Redesigning a minibinder against 5-hydroxybenzimidazole synthase

The target was bacterial 5-hydroxybenzimidazole synthase: MIEGPGHMALNEIAANMLLEKKLCHGAPFYVLGPIVTDIAPGYDHITSAIGGAIAASNGADFLCYVTPAEHLRLPDLDDMKEGIIAARIAAHAADIAKGIPGARDWDNQMSQARADVNFPRMIELAIDPEKALRYRESSRPECEDTCTMCGKMCPMKNMKKILNGEDLSII

The starting minibinder was: SREILRELEELAEEHPPDYGRAAELLQELIEAAPDDEEILIEAARAAAQALASGRQPGSPDAEDFDRLFDVVIELINELQRRRS

Predicted structure:
């Protein structure tokens, strides 16, 4: 496998992409990163997302994703997810910067949800709704609002549903 | 099973991959082998490689890319829940 984790300062990326497109004669062109700084092992999904967004907005056709594990270990599931999310963010930001029709529709919906302070809608629109929900849930009052002044009846209610024929929740 | 996984892995090497077909194969594999975590992890890795190939908004490929992305993230989240 050809590995090309380019290291490149932000201000050099556009000229490099122009040169690479000429050398590829219009064929589809991958970038791996480029990584915009070398100081952040464990965070190269971020450093490559920064470089990748600039490269994609300047003519790179495809991005390879870089995980937090890059150059440190084989990626696990968590590492793959963070890499994919980072690359998707970079590609999406680049599409907006290039003026691709429809690229801002997702952001416009999210901006409306934020103006409305509509947390369920913001979570629904998030690139990773489960992560967004987890963060939101961690800020709730310690009392579970659905269970509780007392809390006592929620366990009984859930047990009764199970015993009575059950839509078993996987929760 | 392994045959669906191999087809997905081959598709992920194409440039550009057929994102709609990849999403179908991944969904089919999840239905065929929902408890085989080794196959499902390998499938997630192959689909992640396909997603790294980029996208073009406003075309059928863009809609299919977004569909594949959603399936992959849901699968990874489910596998993470199983491993807790």
């Amino acid at each position: 496998m050809i590995e090309g984790p380019g290291h490149m300062a932000l201000n050099e990326i556009a000229a490099n992409m122009l040169l690479e497109k000429k050398l590829c004669h219009g064929a589809p062109f991958y970038v791996l990163g480029p990584i915009v700084t070398d100081i952040a092992p464990g965070y190269d999904h971020i450093t490559s997302a920064i470089g990748g967004a600039i490269a994609a907005s300047n003519g790179a056709d495809f991005l390879c994703y870089v995980t937090p594990a890059e150059h440190l270990r084989l990626p696990d599931l968590d590492d793959m997810k963070e890499g994919i999310i980072a690359a998707r963010i970079a590609a999406h930001a680049a599409d907006i910067a290039k003026g691709i029709p429809g690229a801002r529709d997702w952001d416009n919906q999210m901006s409306q949800a934020r103006a409305d302070v509509n947390f369920p809608r913001m979570i629904e629109l998030a690139i990773d709704p489960e992560k967004a929900l987890r963060y939101r849930e961690s800020s709730r009052p310690e009392c579970e609002d659905t269970c509780t002044m007392c809390g006592k009846m929620c366990p009984m209610k859930n047990m009764k549903k199970i015993l009575n024929g059950e839509d078993l929740s996987i929760i | 099973s392994r045959e669906i996984l191999r087809e997905l892995e081959e598709l992920a090497e194409e440039h550009p991959p057929d994102y709609g077909r990849a999403a179908e194969l991944l969904q089919e594999l999840i239905e065929a082998a929902p408890d085989d975590e080794e196959i499902l992890i390998e499938a997630a890795r192959a689909a992640a490689q396909a997603l790294a190939s980029g996208r073009q908004p406003g075309s059928p490929d863009a809609e299919d890319f977004d569909r594949l992305f959603d399936v992959v993230i849901e699968l990874i989240n489910e596998l993470q829940r199983r491993r807790s």

All structures, and all judgments of whether a change strengthened, weakened or preserved binding, were computed rather than measured.

The first mutant changed the binder's Ala52 to Gly, in a loop, and Asn77 to Tyr, on helix 4. It was predicted to bind more tightly and became the running best. Ala52 had rested against the target's Tyr65, whereas Gly52 formed backbone hydrogen bonds with Cys64 and Tyr65, perhaps because glycine allows a closer approach. Tyr77 kept the hydrogen bond to the target's Lys81 and added another to Asp128. Either substitution could have been responsible.

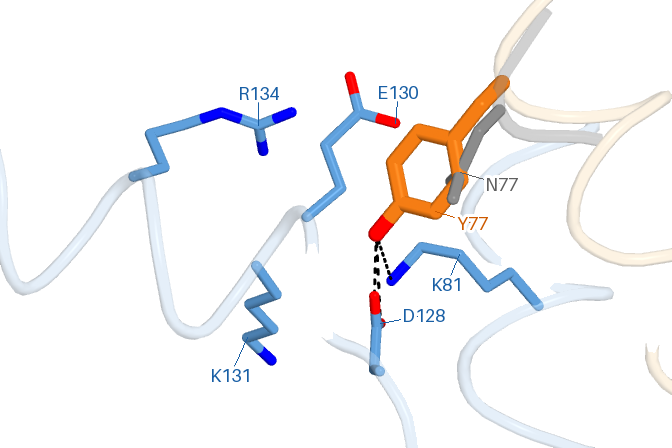
Asn77 to Tyr near the target's Lys81, Asp128 and Glu130, with the old side chain gray, the new one orange and target residues blue. These views use one predicted model apiece and draw its polar contacts as dashes; the text goes by what most predictions agree on, which may be fewer bonds.

Next came Arg55 to Lys in the loop and Arg81 to Phe on helix 4, a pair that came out behind in the prediction. The arginines' salt bridges to the target's Asp95 and Glu130, respectively, disappeared and the binder shifted. Lysine retained the charge but possibly lacked the reach.

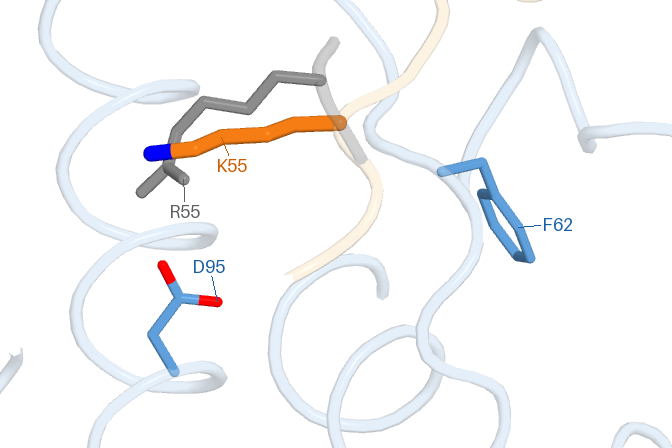
Arg55 to Lys, with the target's Phe62 and Asp95.

Ser53 to Phe and Gln56 to His in the loop, together with Tyr77 to His, were predicted to boost binding and were all carried forward. Ser53 had only grazed the target. In a shifted pose, Phe53 made a backbone hydrogen bond with the target's Leu63 and settled against Leu63, Ile84, Ala87 and Arg88, a largely hydrophobic patch suited to an aromatic ring. His56 added contact with the target's Asp61, while His77 held Lys81 but released Asp128.

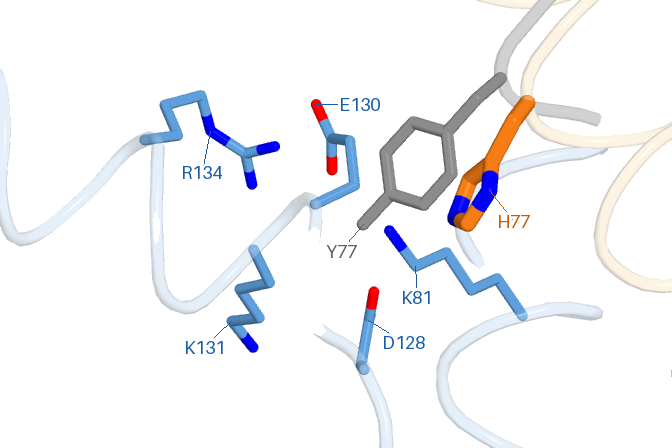
Tyr77 to His, beside the target's Lys81, Asp128 and Glu130.

Changing Phe53 to Tyr gave what was expected to be a much weaker binder. The ring left its patch for the target's Phe62 and Cys64, the backbone bond to Leu63 broke, and the binder moved. The patch probably could not accommodate the extra hydroxyl.

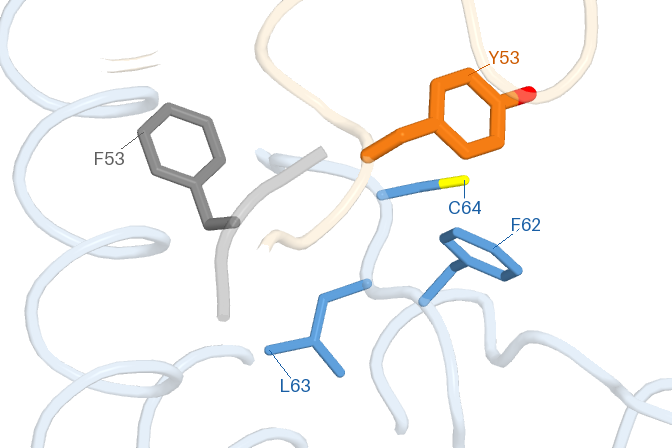
Phe53 to Tyr near the target's Phe62, Leu63 and Cys64, with the old binder overlaid on the new pose.

Phe53 to Gln came out far behind in the prediction. Glutamine merely brushed the target's Tyr30, Phe62 and Leu63. The binder's Gly52 and Gly54 picked up backbone hydrogen bonds, but these apparently could not replace the ring's hydrophobic packing.

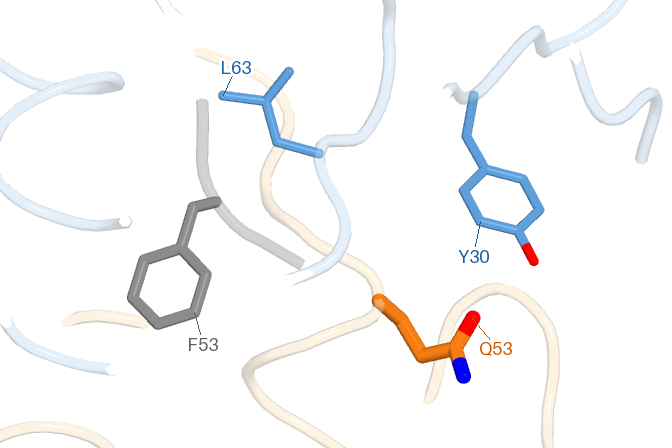
Phe53 to Gln near the target's Tyr30 and Leu63, with the old binder overlaid on the new pose.

The next mutant combined Arg45 to Ala on helix 3, Leu51 to Met in the loop and Phe69 to Gly on helix 4. It was predicted to bind far more weakly. It could not be placed reliably on the target, so its contacts were unknown. Arg45 had engaged the target's Leu74, Pro75 and Met80, and Phe69 had covered Ile84 and Arg88, so removing those large side chains plausibly mattered more than altering the lightly engaged Leu51.

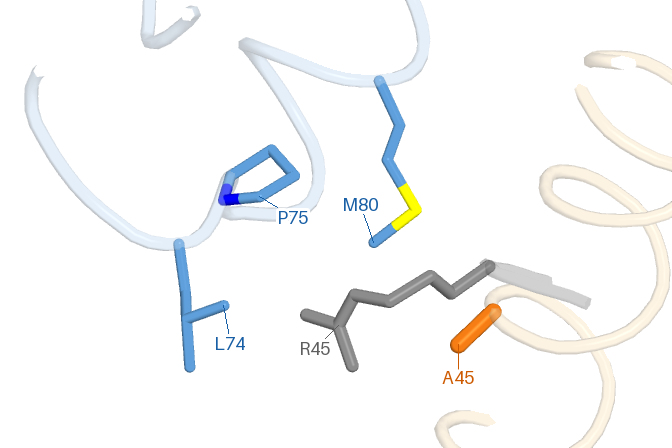
Arg45 to Ala, with the target's Leu74, Pro75 and Met80.

On helix 4, Phe69 to Met with His77 to Val was predicted to diminish binding greatly. Met69 still met the target's Ile84 but no longer Arg88. Val77, whose side chain cannot hydrogen-bond, lost the target's Lys81 and retained only Glu130. The binder's Phe53 also lost part of its hold.

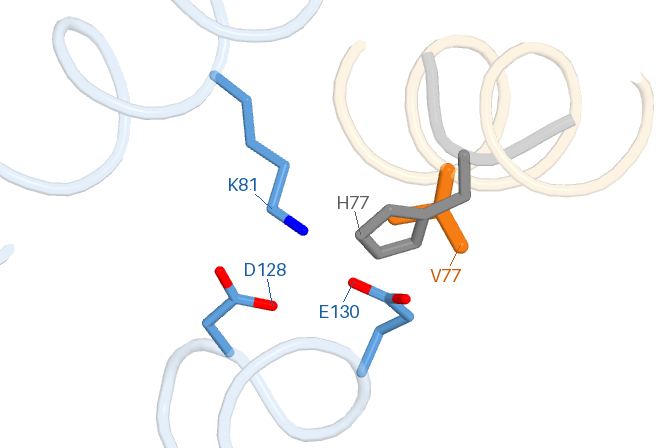
His77 to Val, near the target's Lys81, Asp128 and Glu130.

His15 to Leu, in an earlier loop, and Gln80 to Trp, on helix 4, together fell far behind in the prediction. Leu15 kept the target's Met1 but lost Tyr30, and Trp80 preserved the hydrogen bond to the target's Asp78 but no longer leaned on Leu77. These modest differences did not fully explain so large a drop.

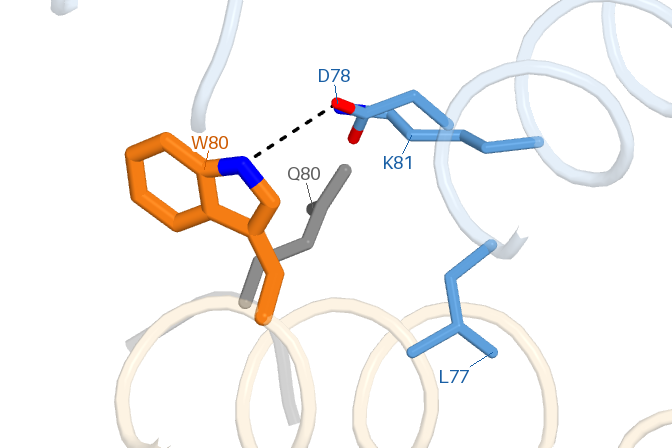
Gln80 to Trp, beside the target's Leu77, Asp78 and Lys81.

With Ile41 to Val on helix 3, plus Phe53 to Arg and Gly54 to Val in the loop, the design was expected to be a far weaker binder. The pose changed, and Arg53 kept the backbone bond to the target's Leu63 but lay against Phe62, outside the hydrophobic patch. Val54 reached the target's Ala87 and Ala91, and Val41 its Leu77, seemingly without compensating.

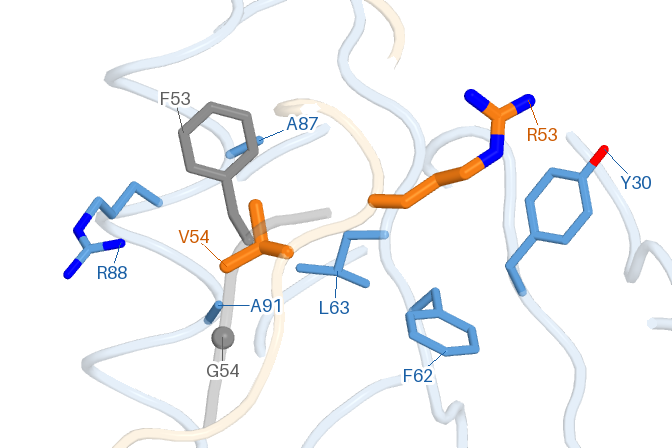
Phe53 to Arg and Gly54 to Val near the target's Phe62, Leu63, Ala87 and Ala91, with the old binder overlaid on the new pose.

Arg83 to Glu, at the end of helix 4, left predicted binding about the same, and the running best stood. Both side chains only skimmed the target's Leu77, which probably explained why reversing the charge mattered so little.

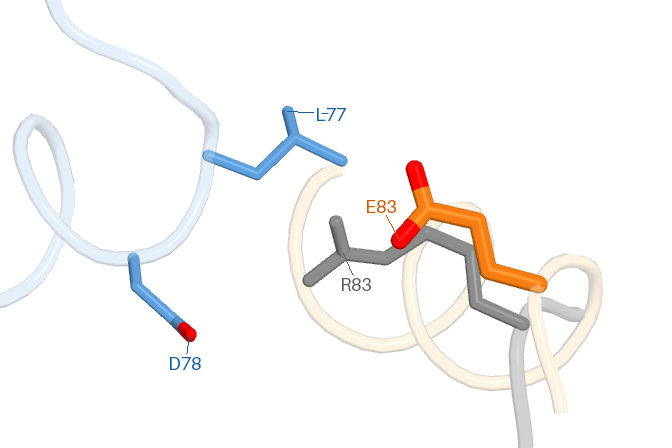
Arg83 to Glu, with the target's Leu77 and Asp78.

In the loop, His56 to Asn came out level in the prediction and was not kept. Histidine had rested on the target's Asp61 and Phe62. Asparagine gave up Phe62 but hydrogen-bonded to the backbone of Asp61, apparently an even trade.

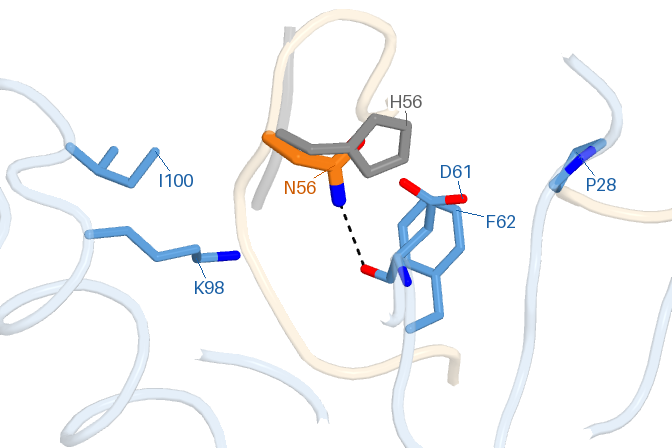
His56 to Asn, near the target's Pro28, Asp61 and Phe62.

Ile41 to Val, now paired with Arg55 to Leu, was predicted to diminish binding. Arg55 had made hydrogen bonds involving backbone atoms with the target's Asp95 and Lys98 and had lain against Asp95 and Ile100. Leucine exchanged all of this for the target's Phe62 as the binder shifted, a likelier cause than Val41, which gained contact with the target's Leu77.

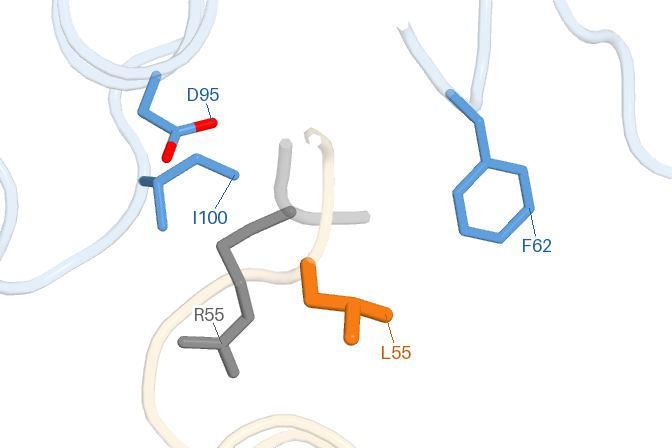
Arg55 to Leu, with the target's Phe62, Asp95 and Ile100.

A mutant carrying Leu51 to Tyr and His56 to Glu in the loop, with Ile73 to Met on helix 4, was predicted to bind more weakly. Each new residue gained something on the target: Tyr51 reached Ile84 and Arg88, Glu56 formed a salt bridge with Lys98, and Met73 added Lys81 and Asp128. However, the binder moved and its Phe53 lost the target's Leu63, Ile84 and Ala87. Tyr51 may have competed for the same patch.

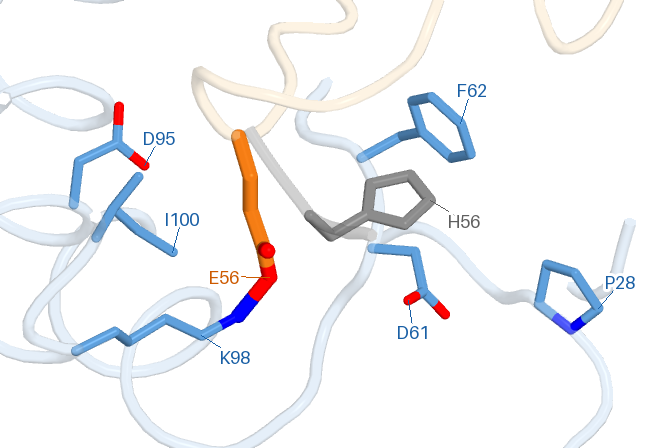
His56 to Glu, near the target's Asp61, Phe62 and Lys98.

Ile73 to Leu, on its own, came out ahead in the prediction and became the running best. Isoleucine had touched the target's Ile84 and Ile85, whereas leucine lay against Lys81, and the binder's His77 gained a hydrogen bond to the target's Asp128. Since these side chains are equal in size, the different branching presumably let helix 4 sit better.

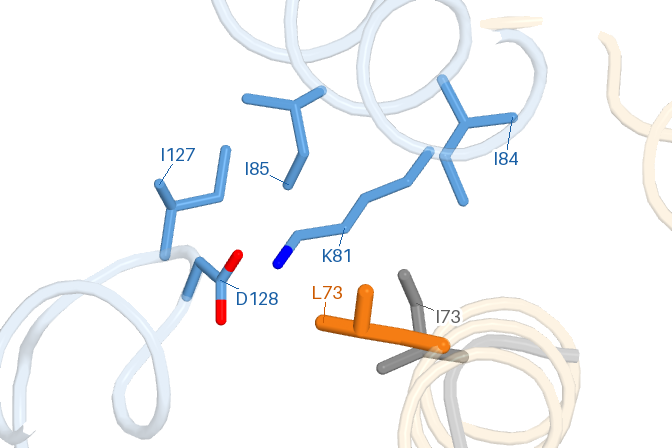
Ile73 to Leu, among the target's Lys81, Ile84, Ile85 and Asp128.

Ile41 to Leu and Ala48 to Glu on helix 3, with Gly52 to Tyr in the loop, were expected to make a weaker binder. On the target, Leu41 added Met80, Glu48 hydrogen-bonded to Tyr65, and Tyr52 spread over Met1, Tyr30, Phe62 and Cys64, where glycine had made little contact. These gains did not explain the decline, though partly burying a glutamate can be costly.

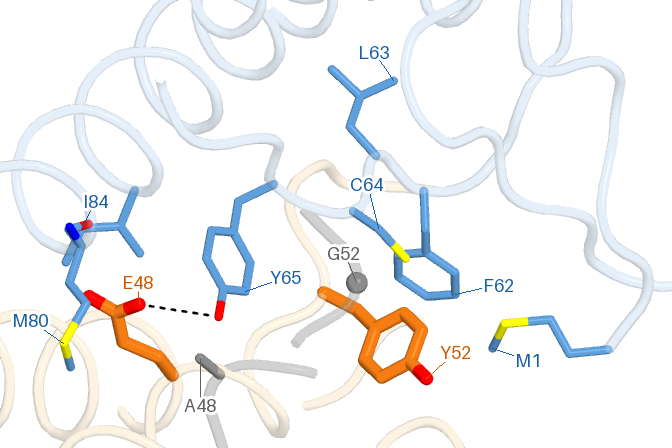
Gly52 to Tyr and Ala48 to Glu, with the target's Met1, Phe62, Tyr65 and Met80.

Phe53 to Trp was predicted to diminish binding sharply. The backbone bond to the target's Leu63 survived, but the ring lay on Tyr30 and Cys64, away from Ile84, Ala87 and Arg88. Tryptophan was probably too large for the patch, and the backbone bond alone seemed insufficient.

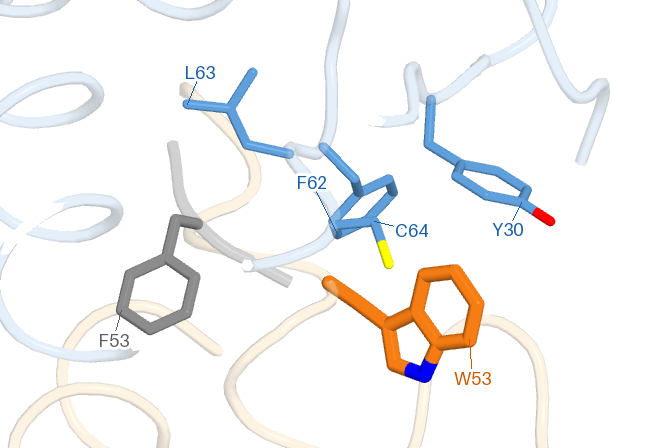
Phe53 to Trp near the target's Tyr30, Leu63 and Cys64, with the old binder overlaid on the new pose.

The loop substitutions His15 to Arg and Pro57 to Arg made no appreciable difference to predicted binding and were not retained. Arg15 touched the target's Met1 and Tyr30 just as histidine had, and position 57 made no lasting contact in either form.

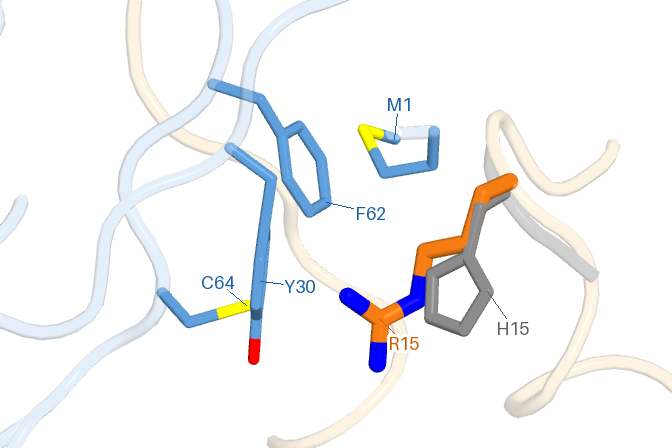
His15 to Arg, beside the target's Met1 and Tyr30.

The best design overall carried Ala52 to Gly, Ser53 to Phe, Gln56 to His, Ile73 to Leu and Asn77 to His. Its interface was modelled with confidence, and it was predicted to bind far more tightly than the starting design.

Its sequence was: SREILRELEELAEEHPPDYGRAAELLQELIEAAPDDEEILIEAARAAAQALGFGRHPGSPDAEDFDRLFDVVLELIHELQRRRS

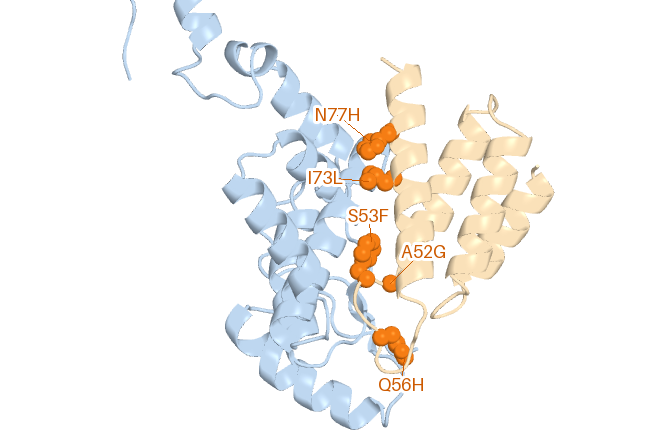
The final complex, with the target pale blue, the binder pale orange and side chains that differ from the start as orange spheres.

Above all, the predictions favored phenylalanine at binder position 53, seated against the target's Leu63, Tyr65, Ile84, Ala87 and Arg88. Tyrosine, glutamine and tryptophan each fared far worse, suggesting a need for a nonpolar ring of just this size. Around it, they favored a small Gly52 and a long, positive Arg55 facing the target's Asp95, although neither was tested alone. Position 56 accepted histidine or asparagine.

On helix 4, the predictions preferred leucine to isoleucine at position 73. Evidence from combined substitutions also supported an aromatic Phe69 over the target's Ile84 and Arg88, a hydrogen-bonding His77 at its Lys81 and Asp128, a polar Gln80 by its Leu77 and Asp78, and a positive Arg81 opposite its Glu130, along with the long Arg45 on helix 3. Binder positions 15, 57 and 83 tolerated changes in charge. The changes to avoid, by these predictions, were trimming the large interface side chains and crowding the loop around Phe53, even where the added bulk brought new contacts.